Researcher: Which surface of the target, an S1 motif domain-containing protein from Micrococcales, does this nanobody cover?

Modeller: One helix, the neighbouring strands and several loops, with exposed hydrophobic side chains among acidic ones. All structures and outcomes here are computed, and none is confirmed by experiment.

Researcher: The target sequence is MDPDWIEHRRSDDRERVGWMKPVDDGFVAIDLLGRPRTGVVDWLHAEETLDALGIGYLADPYELRLESGDWLRVRIAEVSSASVRVKKDDWGDMSAPQIYYEVPFPVHEDLLRSLSRPDGR

The starting nanobody is QVQLVESGGGLVQAGGSLRLSCAASGFTSNNYIMGWYRQAPGKEREFVAAIWILRNKTYYADSVKGRFTISRDNAKNTVYLQMNSLKPEDTAVYYCAVRLLGSGGSQSSGTYWGQGTQVTVSS

Backbone model:
């Protein structure tokens, strides 16, 4: 993780919700996957964006790009500032093999993409 | 306990100048961002200018670049906003704000605010 990133936590529960990345003309809000969620904004705008995003998007379905070039449906299992662990989506089948993948942080969209709506995340 | 006290607001004609001051107390770190936001009635709060004290880096909203200058007192936790070439559109309550960036056990993540000072620019 870039040491210049400023950690931001919600004031009510102190939950980390991301970082503010300083750039020449201001700050960029960075989510828990290491992805920019704003352009260059003032520090309050970045804080408010991260507070509004929360952490709920980590529970969305995702796809992981495999070495074959195929996309595999996955769920996020763990996040850290070093890596993101994802699990092959088994739809709750207890007999399915438990298969995990490690994705480096920050997570590039060409490696792990959201299956959420048309905003392209 | 962090406290911010603004001063220097008032009534001025368009084209005039004002200088705002903000004195901060209740912390000892030199790693903080401090500056001004403004809010006119019926409008959203708008960023004006800030300075990152440790890095001596300044930031300005596009609407004030070239007209406003933020500066600091080297000996104190005080920042100044020199506002030149004032326009009626600059009329607002100006709020001083600070974000502490140093690590601390119980340090809140967020921004502290002053009470605000009125700036009125008549046409």
């Amino acid at each position: 993780m870039d040491p210049d990133w400023i950690e931001h936590r919600r004031s009510d529960d102190r939950e980390r919700v991301g970082w503010m990345k300083p750039v020449d003309d201001g700050f960029v809000a960075i989510d828990l996957l290491g992805r920019p969620r704003t352009g260059v904004v003032d520090w309050l705008h970045a804080e408010e964006t991260l507070d509004a995003l929360g952490i709920g998007y980590l529970a969305d379905p995702y796809e992981l790009r495999l070495e074959s070039g195929d996309w595999l449906r996955v769920r996020i299992a763990e996040v850290s500032s070093a890596s993101v662990r994802v699990k092959k989506d088994d739809w709750g089948d207890m007999s399915a093999p438990q298969i995990y993948y490690e994705v480096p942080f920050p997570v590039h969209e060409d490696l792990l993409r959201s299956l959420s709506r048309p905003d392209g995340r | 306990q962090v406290q911010l006290v603004e001063s220097g607001g008032g009534l001025v004609q368009a084209g005039g100048s004002l200088r705002l001051s903000c004195a901060a107390s209740g912390f000892t770190s030199n790693n903080y961002i401090m500056g001004w936001y403004r809010q006119a009635p019926g409008k959203e709060r708008e960023f004006v200018a800030a300075i990152w004290i440790l890095r001596n880096k300044t930031y300005y909203a596009d609407s004030v670049k070239g007209r406003f200058t933020i500066s600091r007192d080297n000996a104190k936790n005080t920042v100044y906003l020199q506002m030149n070439s004032l326009k009626p559109e600059d009329t607002a309550v100006y709020y001083c704000a600070v974000r502490l960036l140093g690590s601390g056990g119980s340090q809140s993540s967020g921004t502290y605010w002053g009470q605000g000072t009125q700036v009125t620019v008549s046409s």

Numbering runs sequentially along each chain. The first round makes the replacement p.Arg99Phe in the binder's CDR3. What does it do?

Modeller: Arg99 forms a salt bridge with target Glu47, hydrogen-bonds to the Glu7 backbone and lies against Trp43. The variant comes out far behind in the prediction, with no reliable pose. Phenylalanine probably fails because it cannot replace the polar bonds.

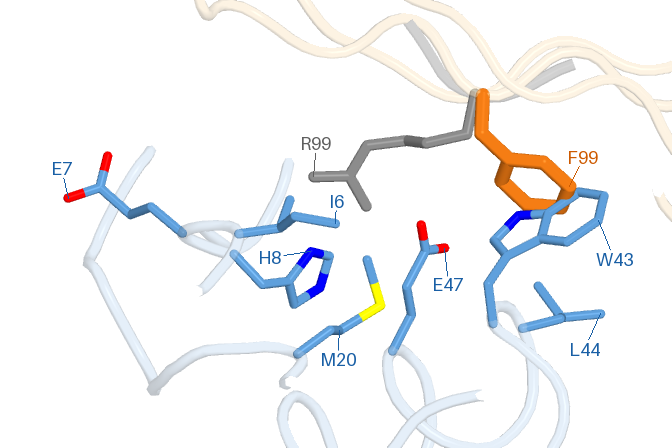
The replacement p.Arg99Phe, laid onto the earlier pose near Glu7, Trp43 and Glu47, with the old side chain gray, the new one orange and target residues blue. The close-ups each come from a single predicted structure, whose polar contacts are dashed; some don't hold up in repeat predictions, and the text doesn't count them.

Researcher: What about p.Trp52Gln with p.Thr111Leu?

Modeller: Trp52, in CDR2, covers target Ile6 and Pro22, while Thr111, in CDR3, hydrogen-bonds to target Trp43 and Glu47. The pair is predicted to weaken binding greatly, and the placement becomes uncertain. Losing either the broad ring or the hydroxyl could be responsible.

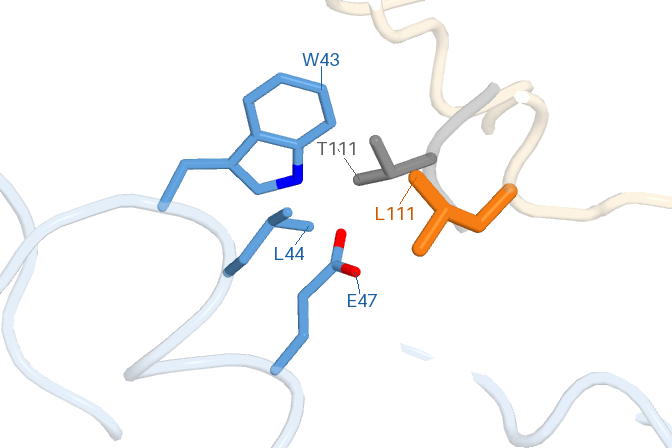
The replacement p.Thr111Leu beside target Trp43, Leu44 and Glu47.

Researcher: And p.Arg55Thr in CDR2?

Modeller: Arg55 pairs with Asp4 in a target loop. This variant is a far poorer predicted binder. Threonine makes no lasting contact, presumably being too short and lacking the charge to hold the aspartate.

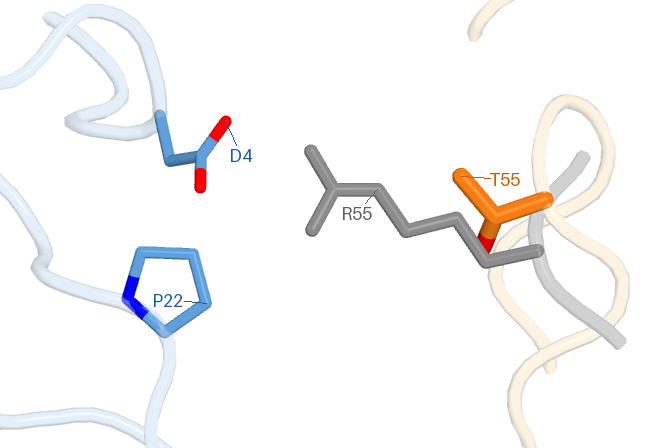
The replacement p.Arg55Thr with target Asp4 and Pro22.

Researcher: How does p.Ala97Arg fare?

Modeller: Ala97, at the base of CDR3, rests against target Trp43. The replacement is predicted to impair binding severely. No dependable pose emerges, which suggests there is little room for a long, charged side chain.

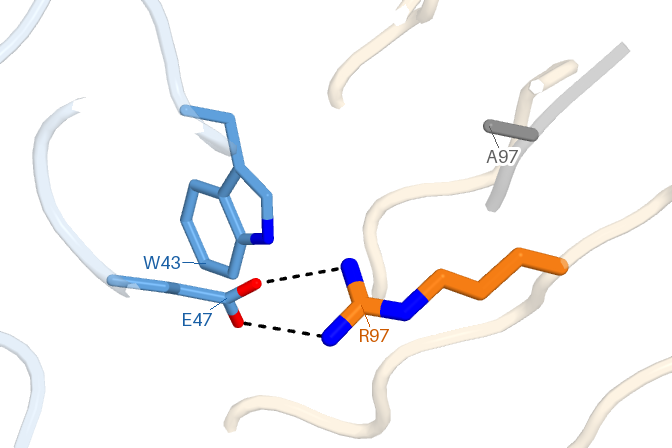
The replacement p.Ala97Arg near target Trp43 and Glu47.

Researcher: Next is p.Trp52Tyr with p.Thr111Val.

Modeller: Binder Trp52 still covers target Ile6 and Pro22, and binder Thr111 bonds to the helix. These edits are predicted to diminish binding sharply, leaving the pose unresolved. Tyrosine is a smaller aromatic and valine lacks threonine's hydroxyl, so either may matter.

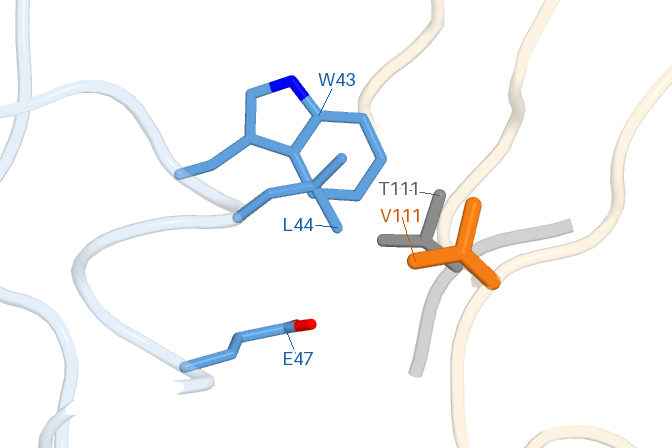
The replacement p.Thr111Val beside target Trp43, Leu44 and Glu47.

Researcher: What happens with p.Ala50Asn and p.Gly105Met?

Modeller: Ala50, in CDR2, touches target Trp43, and Gly105, in CDR3, only grazes target Arg14. The pair comes out behind in the prediction. Asn50 still meets Trp43, while Met105 finds no stable partner. Binder Tyr59 gains contacts with target Val40 and Val41, but the framework loosens around target Leu44, and binder Lys57 no longer lies against Asp24. The binder seems to shift, though neither edit can be singled out.

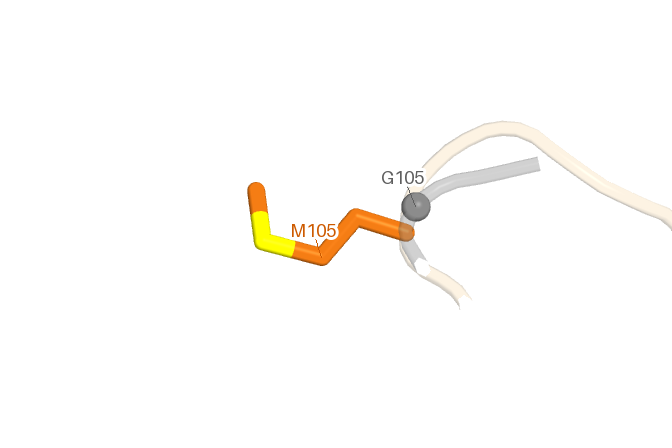
The replacement p.Gly105Met, with no target residue close enough to be drawn.

Researcher: What does p.Arg99Tyr do?

Modeller: It replaces the arginine linking the target's Glu7 backbone, Trp43 and Glu47. This is predicted to strengthen binding, and it becomes the best design so far. Tyr99 hydrogen-bonds to target His8 and nestles against His8, Met20, Trp43 and Glu47. Binder Thr111 also gains a backbone hydrogen bond to Glu47. Since phenylalanine fares badly, the site apparently needs a polar tip, which arginine and tyrosine both offer.

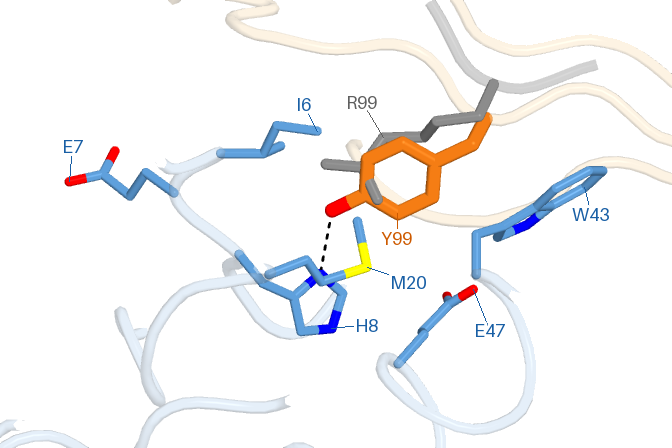
The replacement p.Arg99Tyr among target His8, Met20, Trp43 and Glu47.

Researcher: With Tyr99 carried forward, what about p.Ala97Trp and p.Ser108Phe?

Modeller: In CDR3, Ala97 abuts target Trp43 and Ser108 brushes target Ser11. The result is a much poorer predicted binder without a settled pose. Crowding at position 97 would fit the arginine result, but Phe108 may contribute.

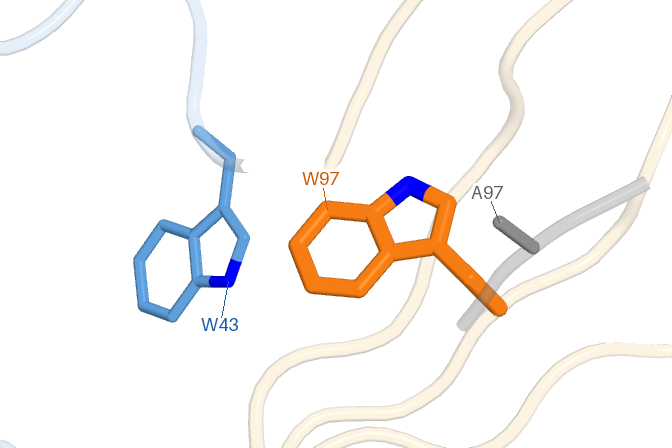
The replacement p.Ala97Trp next to target Trp43.

Researcher: And p.Ala97Ile with p.Tyr99Phe?

Modeller: Both original residues touch target Trp43, and Tyr99 also bonds to target His8. This combination falls far behind in the prediction, with no trustworthy pose. Added bulk at 97 and the missing hydroxyl at 99 are both plausible causes.

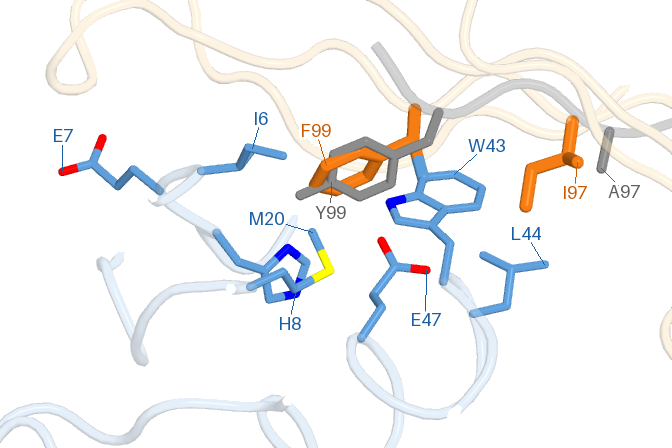
The replacements p.Tyr99Phe and p.Ala97Ile near target His8, Met20, Trp43 and Glu47.

Researcher: Suppose p.Tyr99Arg accompanies p.Thr111Val.

Modeller: Tyr99 bonds to target His8, while Thr111 bonds to target Trp43 and Glu47 and now touches Leu44. Binding is predicted to weaken drastically, and the pose is indeterminate. Arg99 supports a pose in the starting design, so suspicion falls mainly on the valine.

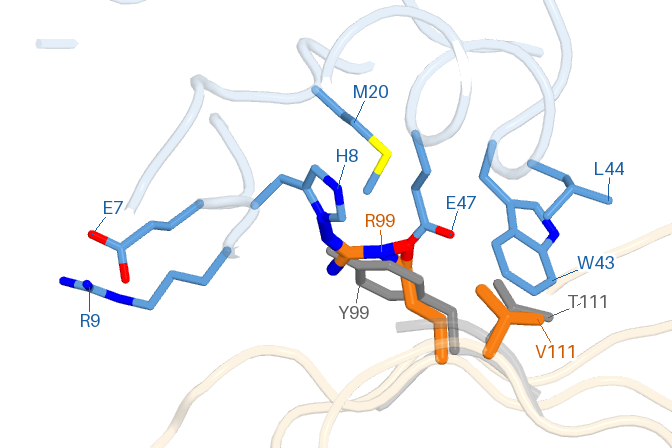
The replacements p.Tyr99Arg and p.Thr111Val near target His8, Trp43 and Glu47.

Researcher: How about p.Leu101Phe with p.Ser108Gln?

Modeller: In CDR3, Leu101 leans on target Ile6, and Ser108 scarcely reaches target Ser11. Together they are predicted to improve binding, and both join the best design so far. Phe101 stays on Ile6, while Gln108 merely skims target Arg14. Binder Trp52 gains contact with target Phe27, and binder Ser109 trades its hydrogen bond to the Arg9 backbone for one to Arg14. The ring may cover Ile6 more fully, but the two effects cannot be separated.

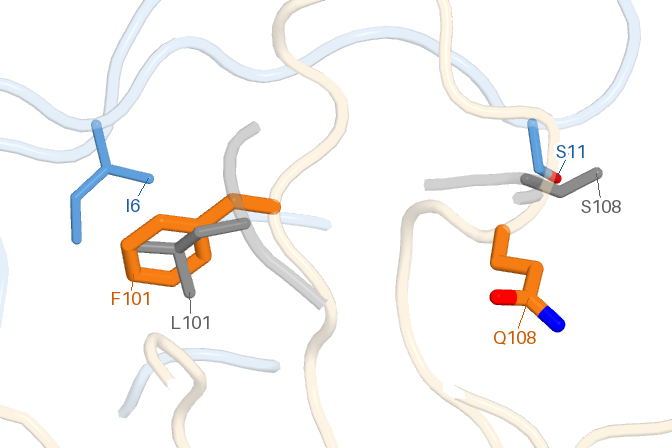
The replacements p.Leu101Phe and p.Ser108Gln with target Ile6 and Ser11.

Researcher: From there, what do p.Gly35Glu and p.Ser109Tyr do?

Modeller: Gly35, in CDR1, lightly touches target Trp43, and Ser109, in CDR3, bonds to target Arg14. The pair is predicted to impair binding heavily, and no clear pose remains. Glutamate may force a charge against Trp43, or tyrosine may fit the target loop poorly.

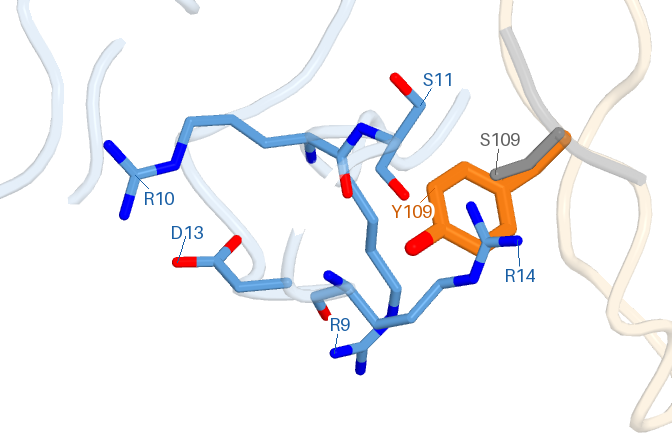
The replacement p.Ser109Tyr, laid onto the earlier pose near target Arg9, Ser11 and Arg14.

Researcher: And p.Phe101Val with p.Thr111Leu?

Modeller: Phe101 covers target Ile6, and Thr111 holds target Trp43 and Glu47. The variant comes out far behind in the prediction and cannot be placed reliably. Valine may fall short of Ile6, while leucine cannot make threonine's side-chain hydrogen bonds.

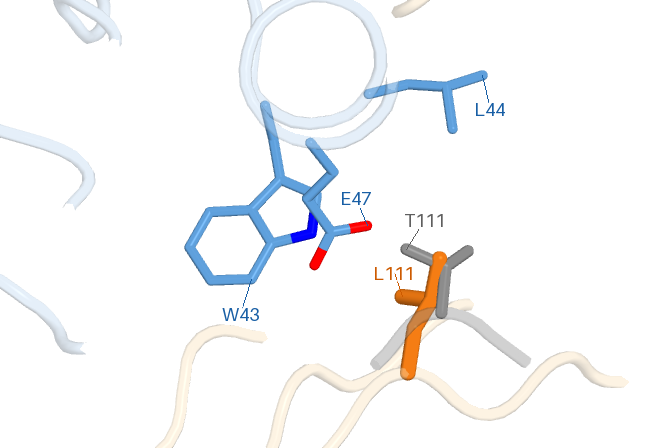
The replacement p.Thr111Leu near target Trp43, Leu44 and Glu47.

Researcher: What about p.Thr111Val alone?

Modeller: Thr111 bonds to target Trp43 and Glu47 and touches Leu44. This single replacement is predicted to diminish binding greatly, with no convincing pose. Valine has nearly the same shape, so the hydroxyl is very likely essential. That loss could explain every earlier variant at this position.

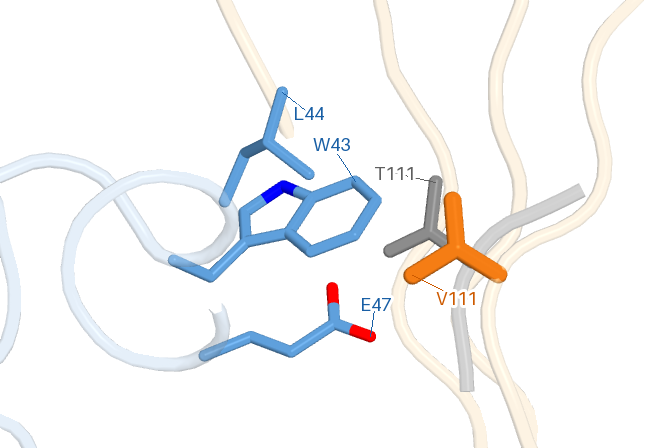
The replacement p.Thr111Val against target Trp43, Leu44 and Glu47.

Researcher: And p.Tyr99Arg with p.Thr111Val, now that Phe101 and Gln108 are present?

Modeller: Tyr99 still engages target His8, and Thr111 the helix. Again the pair gives a far poorer predicted binder with an uncertain pose. Arginine apparently cannot compensate for the lost threonine hydroxyl.

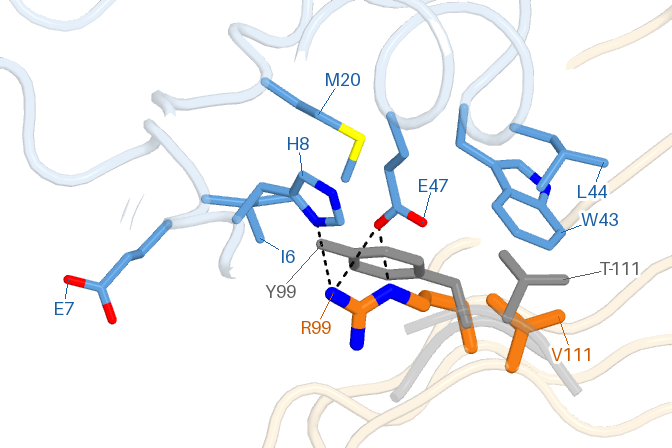
The replacements p.Tyr99Arg and p.Thr111Val among target His8, Met20, Trp43 and Glu47.

Researcher: What happens with p.Ser103Gly and p.Ser109Leu?

Modeller: In CDR3, Ser103 just grazes target Glu7, and Ser109 bonds to target Arg14. The pair is predicted to boost binding, and both are kept. Gly103 has no persistent contact, while Leu109 settles against target Arg9, Ser11 and Arg14. Binder Lys65 also gains a salt bridge to target Asp25. Leucine may suit the arginines' hydrocarbon stems, and glycine may ease the loop's turn, but neither is tested alone.

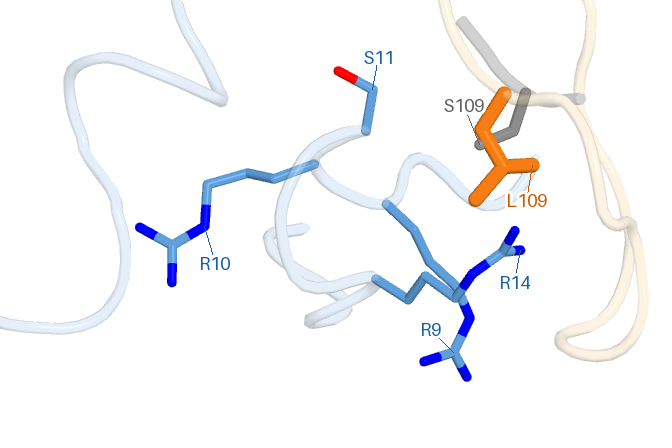
The replacement p.Ser109Leu among target Arg9, Ser11 and Arg14.

Researcher: Which design is best overall?

Modeller: That one, which carries p.Arg99Tyr, p.Leu101Phe, p.Ser103Gly, p.Ser108Gln and p.Ser109Leu, all in CDR3. It comes out far ahead of the start in the prediction, with a confidently modelled interface.

Its sequence is QVQLVESGGGLVQAGGSLRLSCAASGFTSNNYIMGWYRQAPGKEREFVAAIWILRNKTYYADSVKGRFTISRDNAKNTVYLQMNSLKPEDTAVYYCAVYLFGGGGSQQLGTYWGQGTQVTVSS

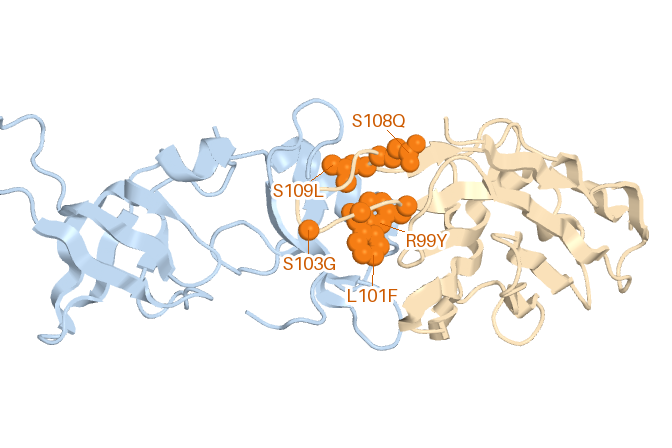
The whole final complex, with the target pale blue, the binder pale orange and the changed side chains as orange spheres.

Researcher: So what does this target want from a binder?

Modeller: The predictions favor a close fit around its helix. Target Trp43 is surrounded by binder Ile33, Tyr37, Ala50, Ala97 and Tyr99, and target Leu44 meets framework Tyr37 and Trp113. Binder position 111 needs threonine's hydroxyl for Trp43 and Glu47, and position 99 does best with tyrosine, combining a ring with a hydrogen bond to target His8.

Beyond the helix, the favored design puts binder Trp52 and Phe101 over target Ile6, and Leu109 against target Arg9 and Arg14, though these positions change only alongside others. Positive binder residues meet the acidic rim: Arg55 pairs with Asp4, Arg45 with Glu48 and Lys65 with Asp25. The predictions argue against enlarging binder Ala97, giving up Arg55's salt bridge, or placing purely hydrophobic side chains at 99 or 111.